Residue replacements in a minibinder against an AsnC-type protein

The target was an HTH AsnC-type domain-containing protein from Gammaproteobacteria. Its site combined a helix, an exposed strand and neighbouring loops, and the starting design was a 66-residue minibinder. All structures and binding effects described here were predicted by computer, and none was measured in the laboratory.

Target sequence: MDAIDIRLLKLLQNNAEMTIQSLSKEVHLSTTPCWKRINQLKKLGYISKTVSLIDRKRIGLKVTTMVFVTVNTHDPEKLRLFARTIQELPEVIECFRMSGEIDYILKVVVNDIDSYDSFYKRLIEKVHFLKVTSHFAIEEIKSTTEIPLDHLEK

Starting binder sequence: GPEKQFSVEFKEGESYEDFSPLLKAINKPFQEFQAAGDVSDEAVQALAAEVDKIHAENEARKAAKQ

Co-folded model of the target and the binder:
Amino acid sequence: MDAIDIRLLKLLQNNAEMTIQSLSKEVHLSTTPCWKRINQLKKLGYISKTVSLIDRKRIGLKVTTMVFVTVNTHDPEKLRLFARTIQELPEVIECFRMSGEIDYILKVVVNDIDSYDSFYKRLIEKVHFLKVTSHFAIEEIKSTTEIPLDHLEK
Amino acid sequence: GPEKQFSVEFKEGESYEDFSPLLKAINKPFQEFQAAGDVSDEAVQALAAEVDKIHAENEARKAAKQ
Repeated sequence: MDAIDIRLLKLLQNNAEMTIQSLSKEVHLSTTPCWKRINQLKKLGYISKTVSLIDRKRIGLKVTTMVFVTVNTHDPEKLRLFARTIQELPEVIECFRMSGEIDYILKVVVNDIDSYDSFYKRLIEKVHFLKVTSHFAIEEIKSTTEIPLDHLEK
Repeated sequence: GPEKQFSVEFKEGESYEDFSPLLKAINKPFQEFQAAGDVSDEAVQALAAEVDKIHAENEARKAAKQ
């Protein structure tokens, strides 16, 4: 992966709707070699998929909750059931298994806290927790899908 | 302090029926905070104070059931 490929990644992660004409101009290539580079980035998996981002506030998902979970068992079978359960809950948009005293952190998006209460009831019906602490976000200071690429530059 | 008042905690052995009223009581002041669009320290502290009161009322309610 060279400097041209890195620049294409920077451009595409910011705006995937850029035309080949615009992209090739930005990287100082004709359209054919630019197109080939982009297709190779996709084929090699550096570009995994293309999606639209939905504005959560405009559609009424106004509450983001960070949920800190401790479980009473580390039985591999029950941990797999937990993971499957989380994957089936559409309100959970991220889940991390943690090192340390907290076992999992969930990022949950809902309309309001009443909706969170309904979600929480469904969650505890499926999984037994030792402790769950719910923190409601009061301000979203930064949220981005753009990742840093500087480590690729030499 | 107010830092714990933006959180709700559920522990093993506690009932959902004690937890849900706390969430429902926080809902309206939180919605009003969001609708105001003011995230100044003063607005956050006002919300935290209201949530502190809700926590205290919920703990008193739970204690009265015993």

In the starting model, the binder's strand paired through backbone hydrogen bonds with the target's Val132 and Ser134. A binder helix, carrying Tyr16, Leu23, Asn27 and Phe30, lay along the target's helix from Ile113 to Ile124. A script chose the replacements, and each mutant was compared with the parent sequence, meaning the best design up to that point. Below, residues numbered 62 or higher belong to the target and the rest to the binder.

The mutant E9D+L23N was predicted to bind worse. On the binder's strand, Glu9 had formed a salt bridge with the target's Lys131, whereas the shorter Asp9 hydrogen-bonded to Thr133. On the helix, Leu23 had nestled among Ile113, Tyr116, Asp117 and Phe136. Asn23 gained a hydrogen bond to Asp117 but lost both aromatic neighbours, probably a poor trade in a largely hydrophobic patch.

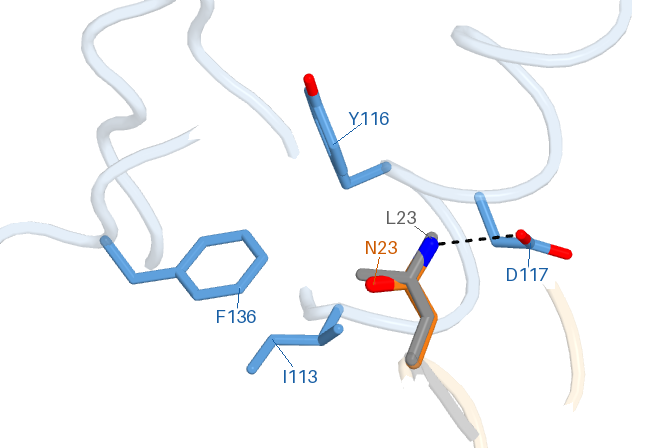
L23N beside the target's Ile113, Tyr116, Asp117 and Phe136, with the old side chain gray, the new one orange and target residues blue. Throughout, dashed lines are the polar contacts of just the one model drawn; a bond that most other predictions lack is treated as absent in the text.

With F10I+F19Y, predicted affinity decreased. Both phenylalanines had rested against the target's Tyr120. Ile10, on the strand, kept that contact and added Phe129, but Tyr19, on the helix, had no lasting contact with the target. Its added hydroxyl may have been hard to accommodate, although either replacement could have been responsible.

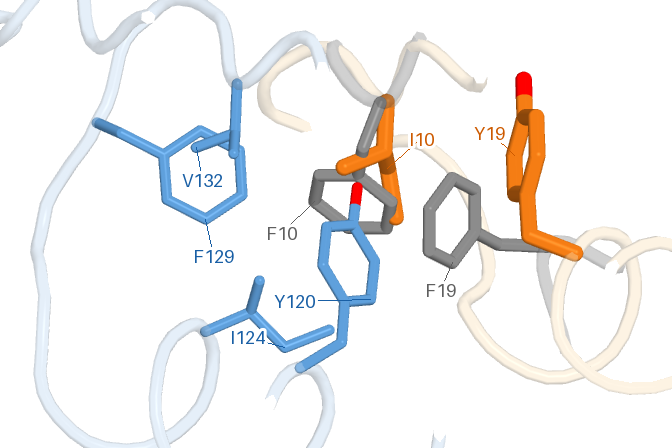
F10I+F19Y with the target's Tyr120, Ile124, Phe129 and Val132.

F10H was predicted to bind better and became the parent sequence. His10 preserved the backbone bond to Val132 and the contact with Tyr120, while also reaching Phe129 and hydrogen-bonding to Tyr120. Histidine offers a flat ring with polar nitrogens, which plausibly suited a tyrosine neighbour. The gain came even though the binder's Glu12 lost touch with His128 and Lys24 lost its salt bridge to Asp117.

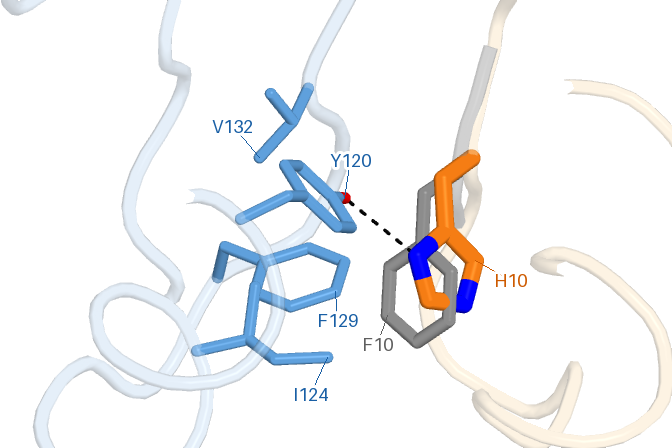
F10H with the target's Tyr120, Ile124, Phe129 and Val132.

The pair E12D+K24F was expected to hurt. In the loop after the strand, Asp12 still held the target's Leu130 but lacked Glu12's hydrogen bond to Asn72. On the helix, Phe24 leaned on Asp117, which Lys24 had only grazed. The binder's Ser20 and Asn27 each lost a hydrogen bond, suggesting that the bulky ring disturbed the polar contacts nearby.

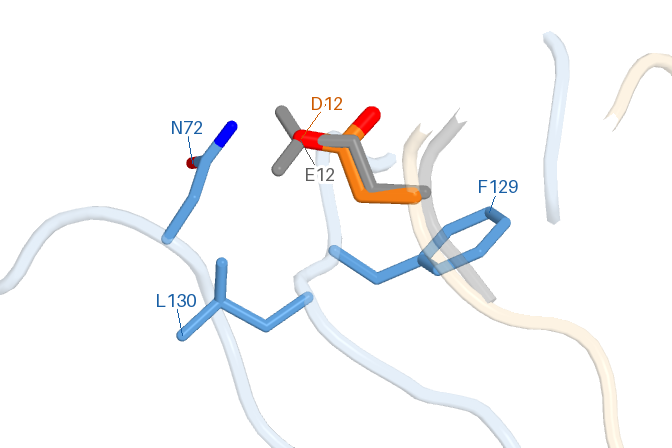
E12D with the target's Asn72, Phe129 and Leu130.

Predicted affinity decreased sharply with H10R. Arg10 still touched Tyr120, but it gave up the hydrogen bond to that residue and bonded to the backbone of Phe129 instead. Further along the strand, Val8 and Lys11 lost their contacts with the target's Phe136 and Lys131. A long, charged side chain apparently fitted poorly where the compact ring had been.

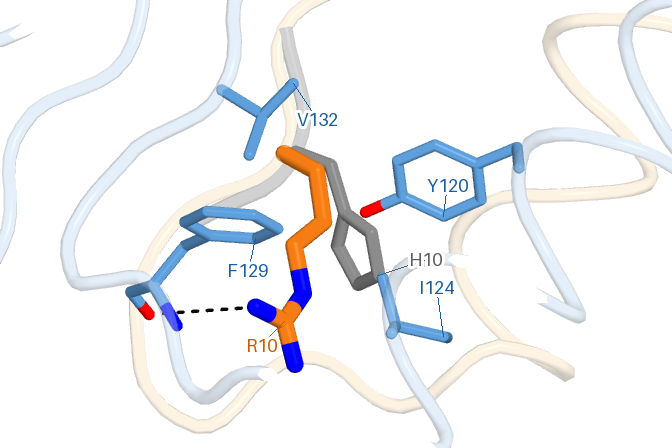
H10R with the target's Tyr120, Ile124, Phe129 and Val132.

H10Y+E14D was predicted to bind worse. Tyr10 touched Tyr120 and Ile124 but lacked histidine's hydrogen bond to Tyr120 and its contact with Phe129. The binder's Phe19 also parted from Tyr120. Loop position 14 had no persistent target contact with either side chain, so the larger ring at position 10 was the likelier cause.

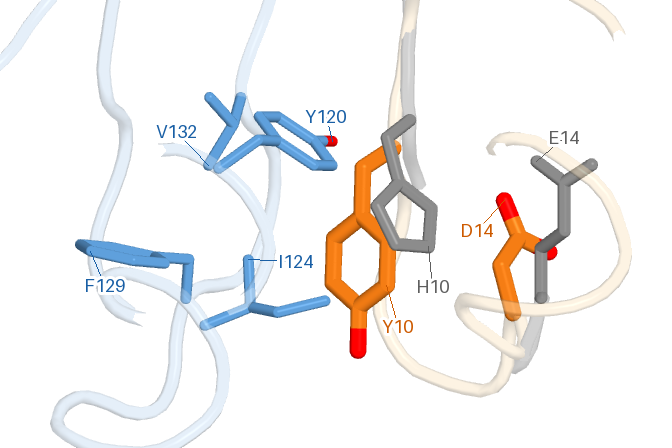
H10Y+E14D with the target's Tyr120, Ile124, Phe129 and Val132.

V44I left predicted affinity essentially unchanged. In the binder's last helix, valine and isoleucine both lay against the target's Ile138, and the extra carbon found no new partner.

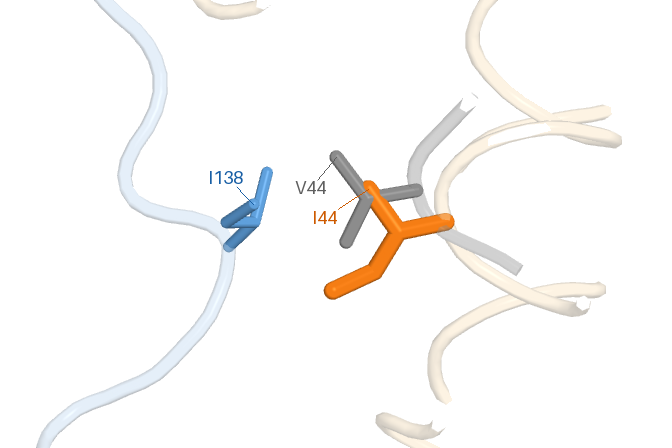
V44I beside the target's Ile138.

The mutant E9W+K24R was expected to hurt binding. Trp9 spread over Lys131 and Thr133 at the expense of the salt bridge, while Arg24 made no regular contact where lysine had brushed Asp114 and Asp117. The binder also lost Phe6's backbone bond to Phe136, Leu23's contact with that ring and Ser20's bond to Asp117. These wider losses may have mattered more than the local ones.

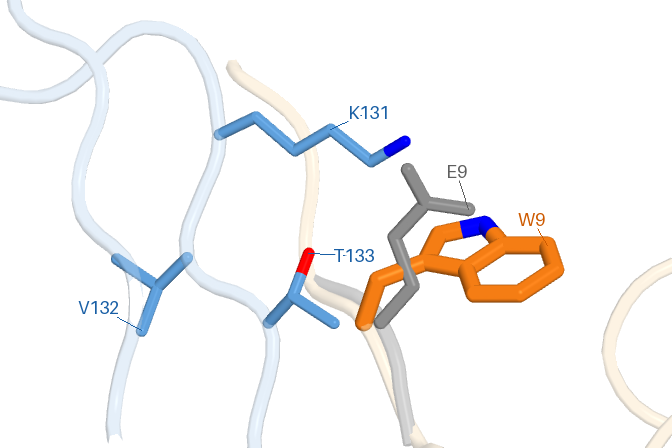
E9W with the target's Lys131, Val132 and Thr133.

Predicted affinity increased with Q5A+F19L, and both replacements were carried into the parent sequence. Position 5, in the binder's first helix, stayed clear of the target, and Leu19 touched Tyr120 as phenylalanine had. Elsewhere, Lys24 regained its salt bridge and Asn27 added a bond to the backbone of Asp114, while Glu12 lost its bond to Asn72. The smaller leucine may have let the helix settle more closely, but neither replacement was tested alone.

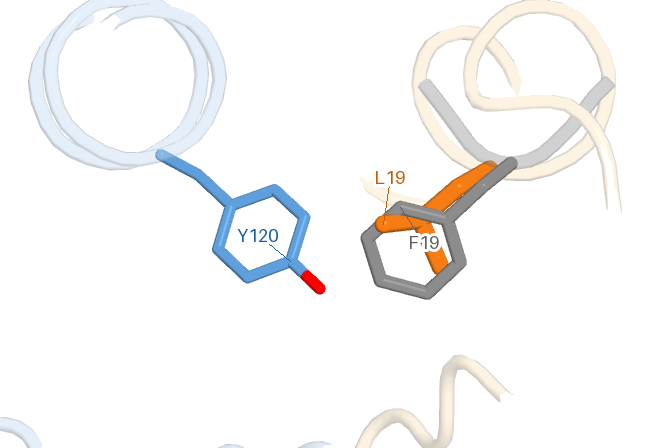
F19L beside the target's Tyr120.

F6E+N27Q was predicted to bind much worse. Glu6, just before the strand, retained the backbone bond to Phe136 but placed a charge against the hydrophobic Ile138, where a phenyl ring had been. Gln27 kept asparagine's hydrogen bonds to the target's Ile113 and Asp114, yet its longer side chain rested on Asp112 instead of Ile113. Either change could have weakened the contact with an isoleucine.

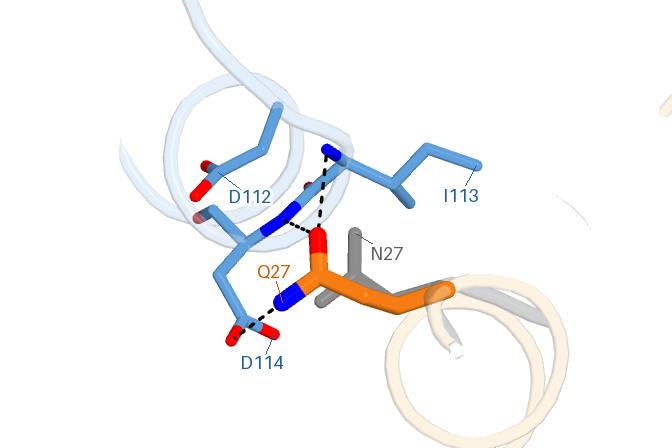
N27Q with the target's Asp112, Ile113 and Asp114.

For E9Q+K11W, predicted affinity stayed about level. Gln9 exchanged the Lys131 salt bridge for contact with Thr133, and Trp11 lay against Lys131 as the binder's lysine had. Glu12 recovered its bond to Asn72. The salt bridge thus seemed dispensable, at least in this combination.

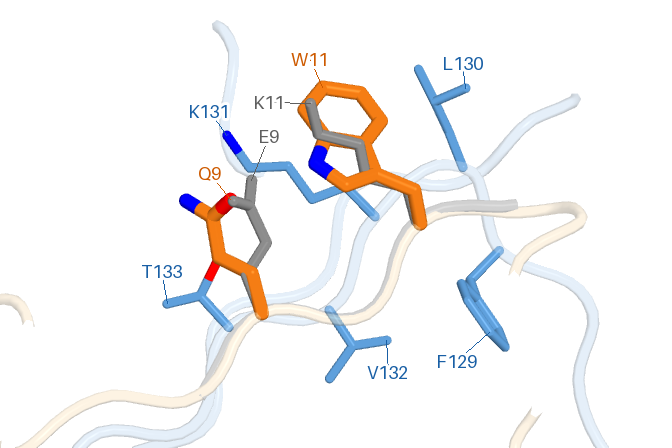
E9Q+K11W along the target's residues Phe129 to Thr133.

L23I+Q31N brought a large decrease in predicted affinity. Ile23 touched only Asp117, having lost leucine's contacts with Ile113, Tyr116 and Phe136. Further down the helix, both Gln31 and Asn31 merely skimmed Asp112, which pointed to position 23. Isoleucine is as hydrophobic as leucine but branches nearer the backbone, so shape probably mattered as well as chemistry.

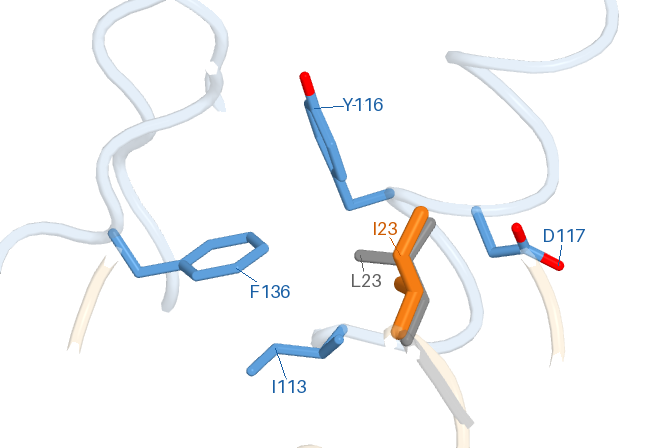
L23I with the target's Ile113, Tyr116, Asp117 and Phe136.

Y16E+N27R was expected to hurt substantially. At the start of the binder's helix, Tyr16 had hydrogen-bonded to Asp117 and touched Asp117, Tyr120, Lys121 and Ile124, whereas Glu16 reached only Ile124. Arg27 formed a salt bridge with Asp114 but lost asparagine's bonds to the target backbone. The new charge pair apparently could not offset the combined losses.

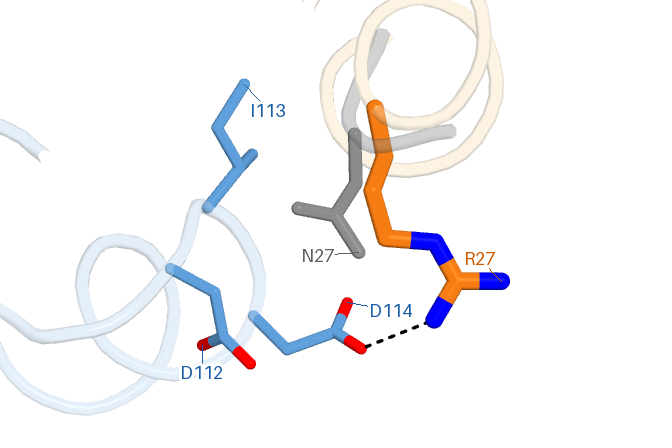
N27R with the target's Asp112, Ile113 and Asp114.

P21I+V51I was predicted to bind better, and this mutant became the parent sequence. Neither helical position had a stable target contact before or after. Val8 regained Phe136, while Tyr16 and Lys24 each lost an interaction with Asp117, so the contacts did not explain the gain. Removing a proline may have steadied the helix, and Ile51 may have improved the binder's core.

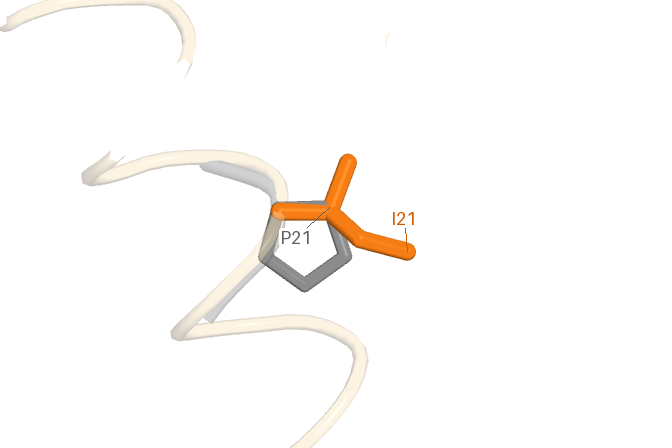
P21I, with no target residue near enough to be drawn.

E14D alone made no appreciable difference to predicted binding. Neither acidic side chain engaged the target from this loop. That supported the inference that Tyr10 had been the costly half of H10Y+E14D, although the parent sequence had since changed.

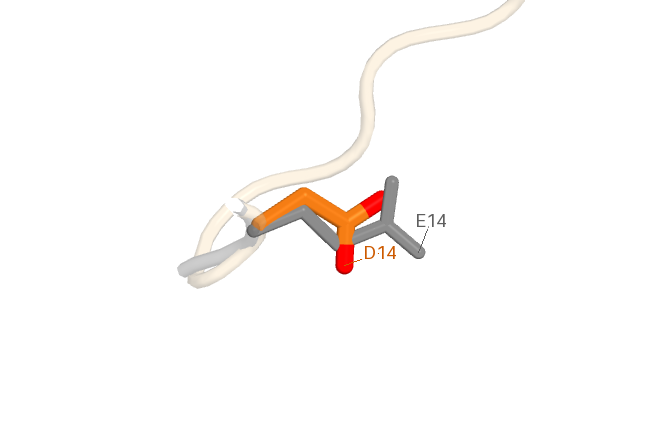
E14D, with no target residue close enough to show.

E14D+Q31M was predicted to bind about as well as the parent sequence. Asp14 again stayed away from the target. Gln31, which by then hydrogen-bonded to Asp112, gave way to a methionine touching Lys62, Val63 and Asp112, and Glu9 lost its salt bridge. The broader contact may simply have balanced the lost polar interactions.

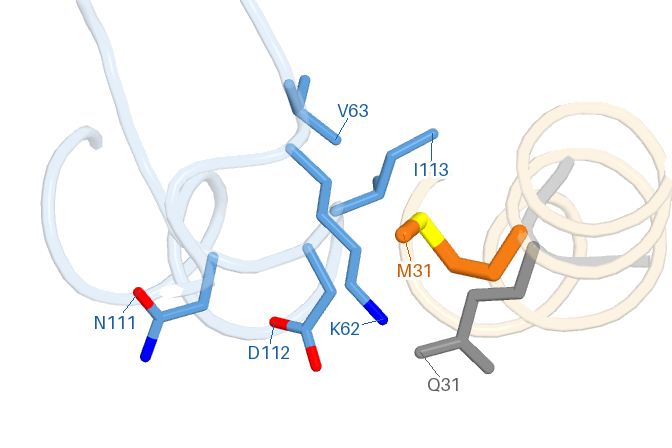
Q31M with the target's Lys62, Val63, Asn111, Asp112 and Ile113.

With N27W+V39K, predicted affinity decreased steeply. Trp27 touched a broad patch including Val63, Ile113, Tyr116 and Phe136, but it made none of asparagine's hydrogen bonds, and the binder's Leu23 lost Ile113. In the loop, Lys39 lay against Glu139 as valine had, without forming a salt bridge. The wider coverage probably did not compensate for the missing bonds and the crowding.

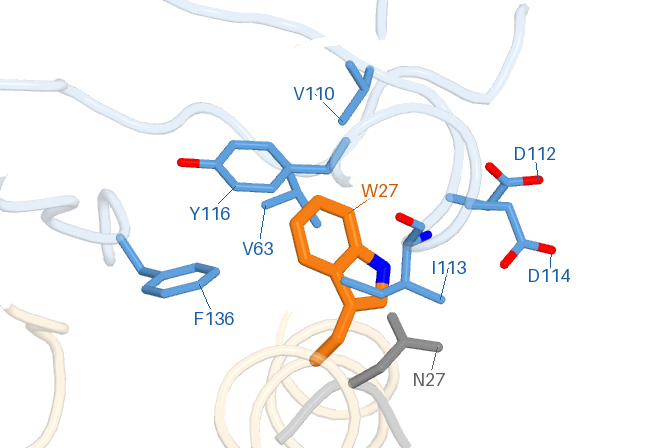
N27W with the target's Val63, Ile113, Asp114, Tyr116 and Phe136 among its neighbours.

The best design overall carried Q5A+F10H+F19L+P21I+V51I. It was predicted to bind far better than the starting design, and its interface was modelled with confidence.

Final binder sequence: GPEKAFSVEHKEGESYEDLSILLKAINKPFQEFQAAGDVSDEAVQALAAEIDKIHAENEARKAAKQ

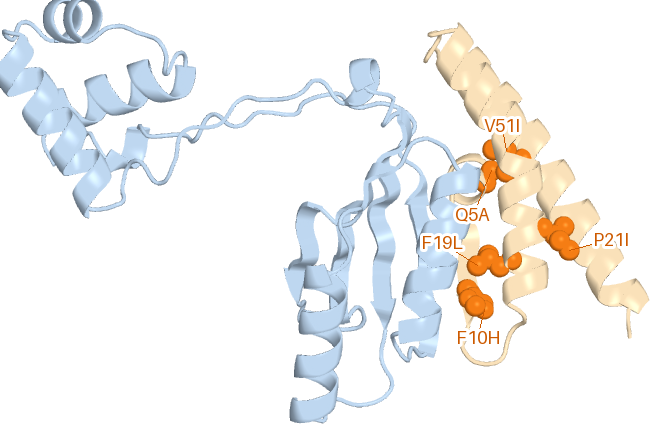
The whole final complex, with the target pale blue, the binder pale orange and the side chains that differ from the start as orange spheres.

Taken together, the predictions favored a binder strand paired with the target's backbone from Leu130 to Phe136, beside a helix fitted closely to Ile113, Asp117 and Tyr120. At binder position 10 they favored histidine, the only residue tried there that hydrogen-bonded to Tyr120. Evidence from paired replacements also favored leucine at 19 and at 23, tyrosine at 16, phenylalanine at 6 beside Ile138, and asparagine at 27 for its bonds to Ile113 and Asp114. Isoleucines at 21 and 51 appeared to help together from outside the interface, while positions 11, 14, 31 and 44 tolerated some change.

The predictions argued against arginine or tyrosine at 10, asparagine or isoleucine at 23, and larger side chains at 27. Added bulk or a new salt bridge was no guarantee of improvement, and the modelled site favored side chains whose length, shape and hydrogen bonding matched their immediate neighbours.